# A nanobody against ribosomal protein L14e: review of the interface

The nanobody covered a surface of the *Peptoniphilus* 50S ribosomal protein L14e formed mainly by the N-terminal segment and a neighbouring strand that ran into an acidic turn. All structures and outcomes described here were computed, and no binding was measured.

Target sequence: MEKTTRLTLGQIVKATRGRDEGKVFVIKEIVDDKMVKIVDGKTRKLEKPKLKKVSHLIISKEKIDLEEVTSDKNLRQRLKETEVFRG

Starting nanobody: EVQVVESGGGLVQPGGSLRLSCAASGFSSSFIIVMVAWYRQAPGNQHERVAIINMRGRIDYRDSVKGRFTISRDNAKNTGYLQMNSLKSEDTAVYYCATAYRSRSNPYEYLFYWGQGTQVTVSS

A model of the two together, with the target as the first chain:
Amino acid sequence: MEKTTRLTLGQIVKATRGRDEGKVFVIKEIVDDKMVKIVDGKTRKLEKPKLKKVSHLIISKEKIDLEEVTSDKNLRQRLKETEVFRG
Amino acid sequence: EVQVVESGGGLVQPGGSLRLSCAASGFSSSFIIVMVAWYRQAPGNQHERVAIINMRGRIDYRDSVKGRFTISRDNAKNTGYLQMNSLKSEDTAVYYCATAYRSRSNPYEYLFYWGQGTQVTVSS
């Protein structure tokens, strides 16, 4: 069991399971040590974040500043501009 | 350096009670506890979560412990608790505390800590 883990709102993640597999999101909310809610401004909009298991996500060290995200469109643009998971 | 330590384990007869505590040290006063969970692991089994107070304050229990176990926390002491009543042999396990803390100065950051465990043995 890990002794220390850090999660930060706005972290860029990639889903590894389910309908969202392969798609990139950000952490909008942390529910507990195993569950977060994610958004991408497209299929998982800011008003309807999706509950996901942390173990079903690849979590990067990069983040988007959620206070600067003004809309689903703005979030989609910021995710398009990121280098994380490209390649 | 932050440490999370469980205490209150031991040997008890069936039907007995134990109170587990989970305390953190080494934090500045700018951190507050926002989640506490208790996990257990018996030999040959995977870890299972038995109780949680999540980050919205919702309390959930594993069905097998509902009505017997009570989770709580004391925010002033940054301490979590698990009151275990009506203990059964099936409750024998190492119990682990998992906690999360949020900084008042960086409210987007959450730090998760897990303890080393405390043994609970229920046997006649």

Residues were numbered sequentially along each chain, without an antibody numbering scheme. The binder's CDR3 paired backbone to backbone with target Thr5, Leu7 and Leu9, while CDR2 lay against target Glu29 to Asp32. Framework Arg49 formed salt bridges with target Asp32 and Asp33. Each mutant was compared with the parent sequence, meaning the best design at that point.

## CDR2 and the strand leading to Asp32

In the model, Met55Tyr appeared to compromise binding severely. The binder's methionine had rested against target Ile30 and Val31, with a backbone hydrogen bond to Val31. The mutant could not be placed reliably on the target, possibly because a rigid ring did not fit where the flexible chain had.

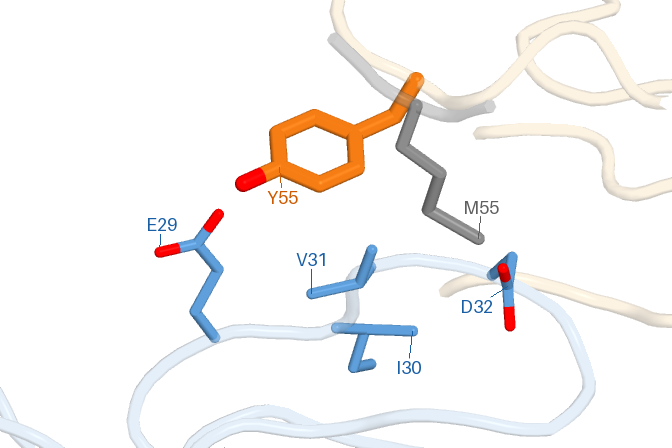
Met55Tyr laid onto the parent's pose beside target Glu29 to Asp32, with the old side chain gray, the new one orange and target residues blue. These views use one predicted model apiece and draw its polar contacts as dashes; the text goes by what most predictions agree on, which may be fewer bonds.

Predicted binding for the Asn54Gly mutant was far weaker than for the parent sequence. The asparagine had only grazed target Val31 and Asp32, yet no dependable complex emerged without it. Such light contacts did not explain the loss, though glycine may have loosened CDR2.

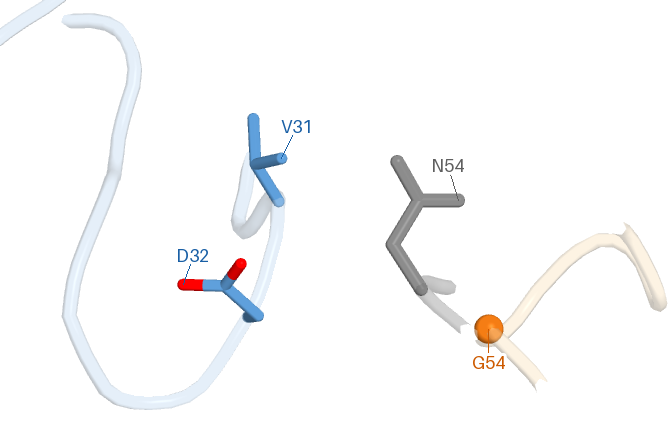
Asn54Gly beside target Val31 and Asp32.

Computed affinity after Ile52Arg was greatly reduced. The isoleucine had sat against target Asp32, and the mutant's position on the target was uncertain. Arginine might seem a natural partner for aspartate, but binder Arg49 already served that patch, and another long, positive side chain may have crowded it.

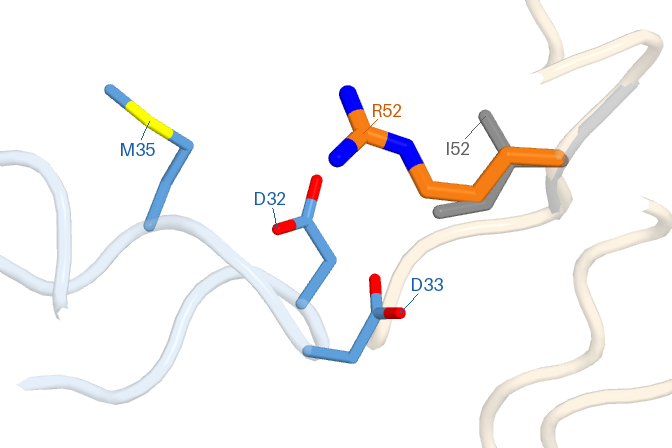
Ile52Arg laid onto the parent's pose, with target Asp32, Asp33 and Met35.

Met55Leu, placed in the parent sequence, shifted predicted binding sharply for the worse. Methionine's fit against target Ile30 and Val31 gave way to an unresolved binding mode. Since both leucine and tyrosine failed, the site probably depended on a slim, unbranched chain as well as on hydrophobicity.

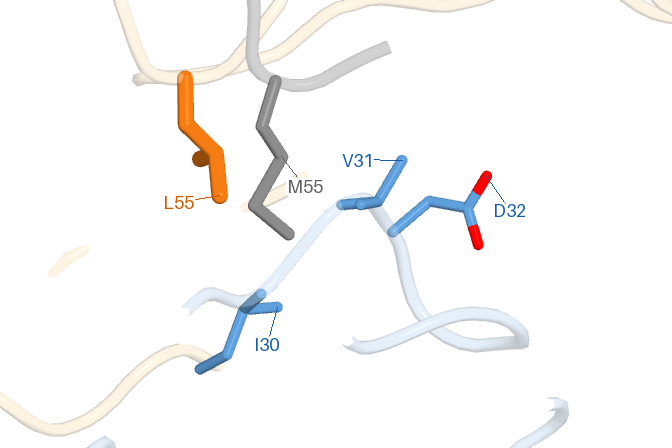
Met55Leu beside target Ile30, Val31 and Asp32.

Asn54Gln was predicted to make the binder superior to the parent sequence. Where asparagine had hardly reached target Val31 and Asp32, glutamine hydrogen-bonded to Asp32. Its extra methylene presumably brought the amide within range of that residue. The substitution was carried forward.

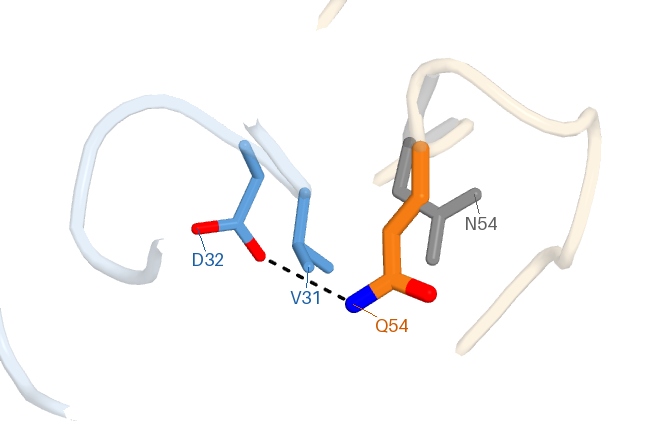
Asn54Gln beside target Val31 and Asp32.

## CDR3 around target Leu9

Tyr108Lys raised the modelled affinity. The tyrosine had leaned on target Leu9 and Glu67 and hydrogen-bonded to Glu67. Lysine kept the packing and backbone hydrogen bond with Leu9 but traded Glu67 for a salt bridge with target Asp65. The charge pair apparently outweighed both that trade and the loss of a backbone hydrogen bond between binder Trp114 and target Lys3. Lys108 joined the parent sequence.

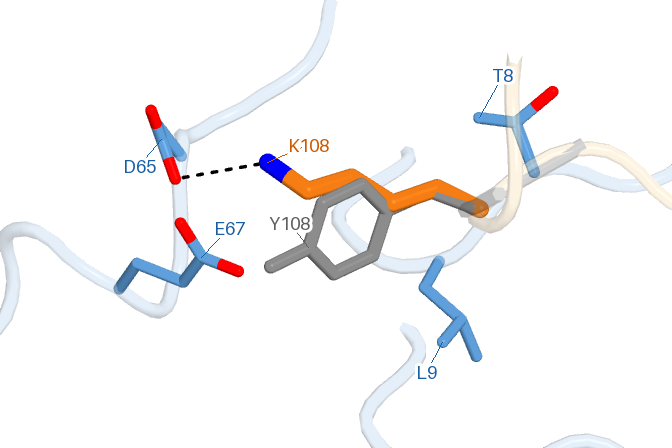
Tyr108Lys among target Thr8, Leu9, Asp65 and Glu67.

According to the prediction, Tyr110Arg badly impaired binding. The tyrosine had bonded through its backbone to target Leu7 and lain across Leu9 and Ile30, linking the two target strands. The mutant had no trustworthy bound arrangement, plausibly because a charged group was a poor cover for this hydrophobic patch.

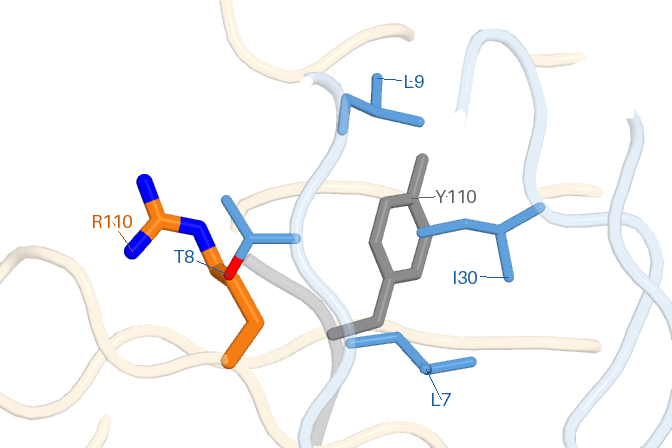
Tyr110Arg with target Leu7, Thr8, Leu9 and Ile30.

## CDR2 at target Glu29

Binding for the Arg56Val mutant was computed to be much weaker than for the parent sequence. The arginine had formed a salt bridge with target Glu29, despite the like charge of target Lys37 nearby. Valine, short and neutral, scarcely met Glu29. The bridge seemed to be worth more than any relief from repulsion, or the new contact between binder Lys108 and target Glu67.

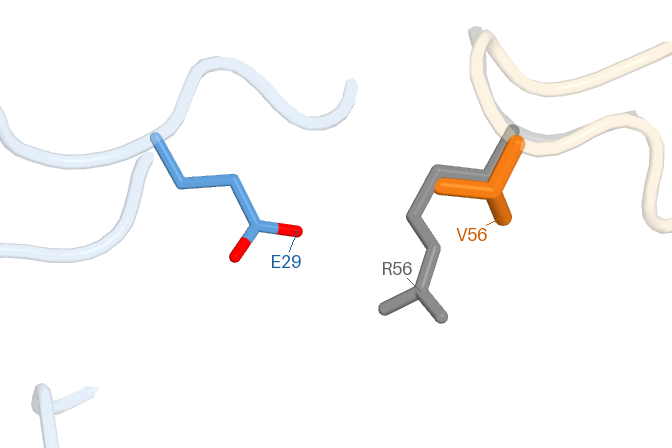
Arg56Val beside target Glu29.

## CDR3 along the N-terminal strand

Expected affinity after Lys108Asn was reduced. Asparagine preserved the backbone hydrogen bond and packing with target Leu9, but the salt bridge to Asp65 disappeared. This pointed to lysine's charge and reach as its useful features.

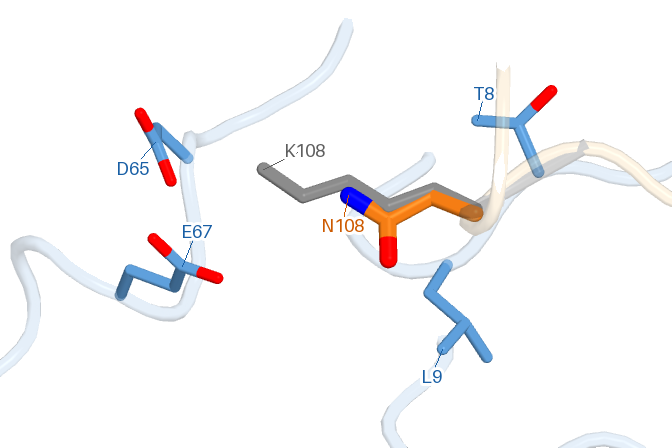
Lys108Asn among target Thr8, Leu9, Asp65 and Glu67.

Introduced into the parent sequence, Glu109Asp shifted modelled binding favorably. Glutamate had both lain against target Arg6 and formed a salt bridge with it. Aspartate gave up the packing, kept the bridge and added a hydrogen bond to target Thr8. Arg6 and Thr8 lay two apart on one strand, and the shorter side chain probably held its carboxylate where it could serve both. Asp109 was retained.

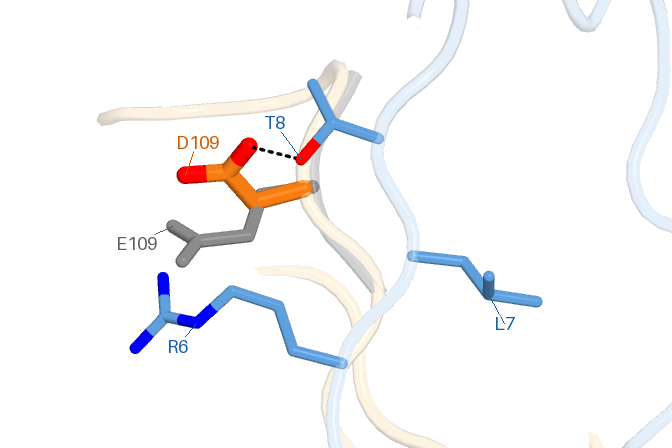
Glu109Asp beside target Arg6, Leu7 and Thr8.

In predicted binding, Lys108Gly left the nanobody inferior to the parent sequence. The backbone hydrogen bond to target Leu9 survived, as it needed no side chain. The packing against Leu9 and the bridge to Asp65 were both lost, which likely accounted for the decline.

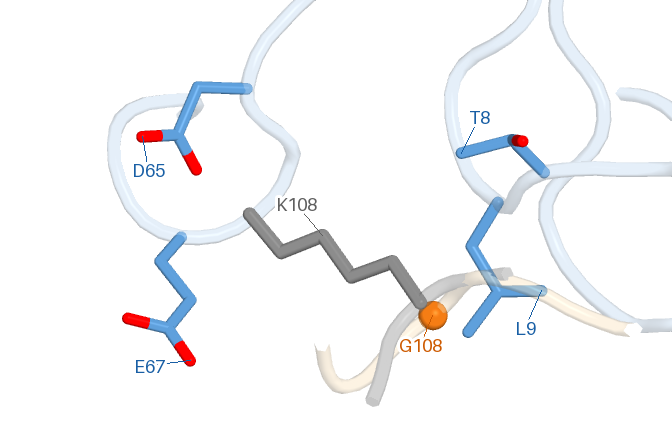
Lys108Gly with target Thr8, Leu9, Asp65 and Glu67.

The reversion Lys108Tyr lowered computed affinity. Tyrosine kept the contacts with target Leu9 and recovered its packing and hydrogen bond with Glu67, at the cost of the Asp65 bridge. Lysine had now outranked an aromatic residue, an amide and glycine, consistent with a preference for positive charge near these acidic target residues.

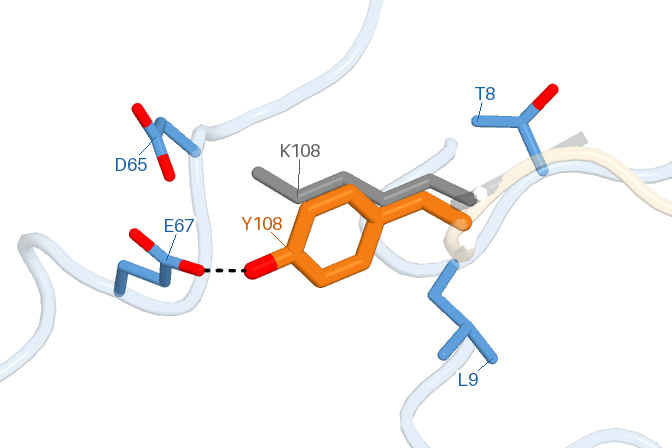
Lys108Tyr with target Thr8, Leu9, Asp65 and Glu67.

## The acidic turn at target Asp32 and Asp33

In the model, Ala98Asn at the base of CDR3 appeared to weaken binding greatly. Both alanine and asparagine only brushed target Asp33, but the surrounding contacts changed. Binder Met35 lost its contact with Asp33, and binder Tyr39 lost its hydrogen bond to Asp33 and its packing against target Lys34.

In exchange, binder Trp114 hydrogen-bonded to Asp33, while binder Phe112 and Tyr113 met target Ile30 and Thr4, respectively. These gains did not compensate, suggesting that the larger side chain had disturbed a better arrangement around the turn.

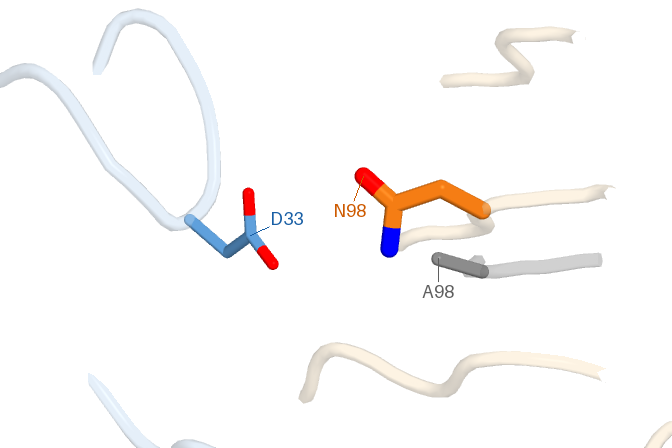
Ala98Asn beside target Asp33.

Predicted binding for the Gln54Met mutant fell far below that of the parent sequence. In the parent, this CDR2 glutamine had nestled against target Val31 and Asp32 and hydrogen-bonded to Asp32. Methionine, similar in length but unable to donate that bond, made only glancing contact with either residue. The amide therefore seemed to be what held the side chain in place.

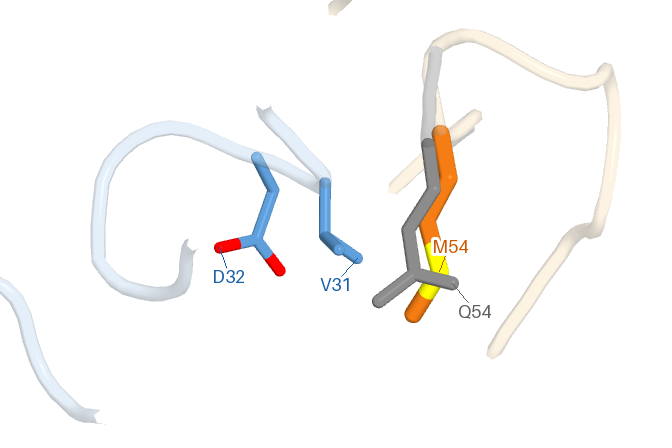
Gln54Met beside target Val31 and Asp32.

## The middle of CDR3

Modelled affinity after Arg104Pro was improved. Neither residue made lasting contact with the target, so direct interactions did not explain the gain. Elsewhere, binder Phe112 gained packing against target Arg6. Proline restricts the backbone and may have favored the bound shape of the loop, although removing the arginine could also have mattered. Pro104 was carried forward.

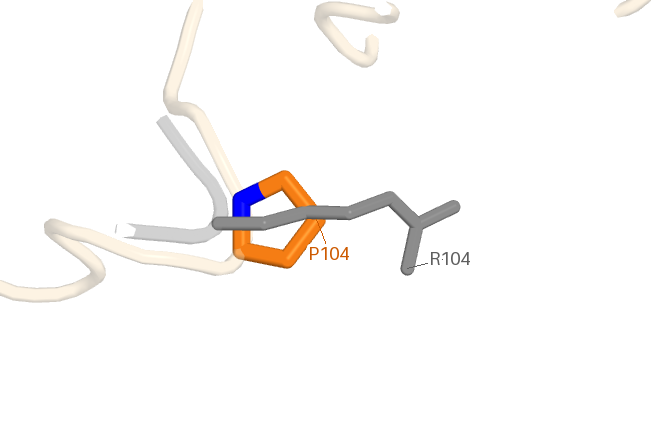
Arg104Pro, with no target residue close enough to be drawn.

## CDR2 at target Val31 and Asp32

Gln54Met, placed in the parent sequence that now carried Pro104, shifted predicted binding strongly downward. Glutamine had supplied packing against target Val31 and Asp32 and the hydrogen bond to Asp32, whereas this mutant yielded no reliable complex. The change in CDR3 had apparently not relieved the need for a polar side chain here, and Gln54 stayed.

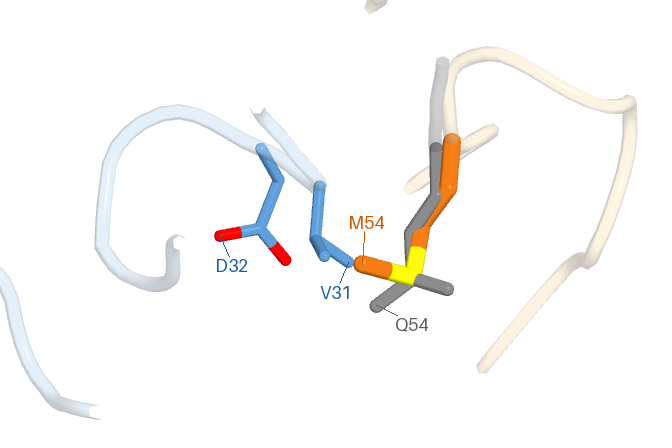
Gln54Met laid onto the parent's pose, with target Val31 and Asp32.

## The interface as a whole

The best design was Asn54Gln + Arg104Pro + Tyr108Lys + Glu109Asp. It ranked far above the starting nanobody in predicted binding, and its interface was modelled with confidence.

Final nanobody: EVQVVESGGGLVQPGGSLRLSCAASGFSSSFIIVMVAWYRQAPGNQHERVAIIQMRGRIDYRDSVKGRFTISRDNAKNTGYLQMNSLKSEDTAVYYCATAYRSPSNPKDYLFYWGQGTQVTVSS

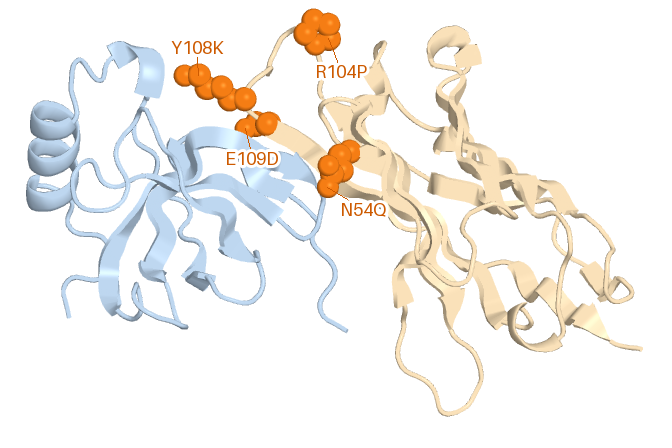
The whole final complex, with the target pale blue, the binder pale orange and the side chains that differ from the start as orange spheres.

The predictions favored a CDR3 paired with the target's N-terminal segment through the backbones of binder positions 108, 110 and 112. On that frame, the preferred side chains were a long, positive Lys108 for target Asp65, a short, acidic Asp109 for Arg6 and Thr8, and an aromatic Tyr110 over Leu9 and Ile30. Away from the contact surface, proline was preferred to arginine at position 104.

In CDR2, they favored a hydrophobic Ile52 and a hydrogen-bonding Gln54 at target Asp32, a flexible Met55 against Ile30 and Val31, and a positive Arg56 opposite Glu29. Binder Met35, Tyr39 and Arg49 held the acidic turn, although none was varied.

The changes to avoid, as predicted, were a ring or branch at position 55, loss of the amide at 54, loss of positive charge at 56 or 108, and arginine at 52 or 110. Position 98 was probably best left small.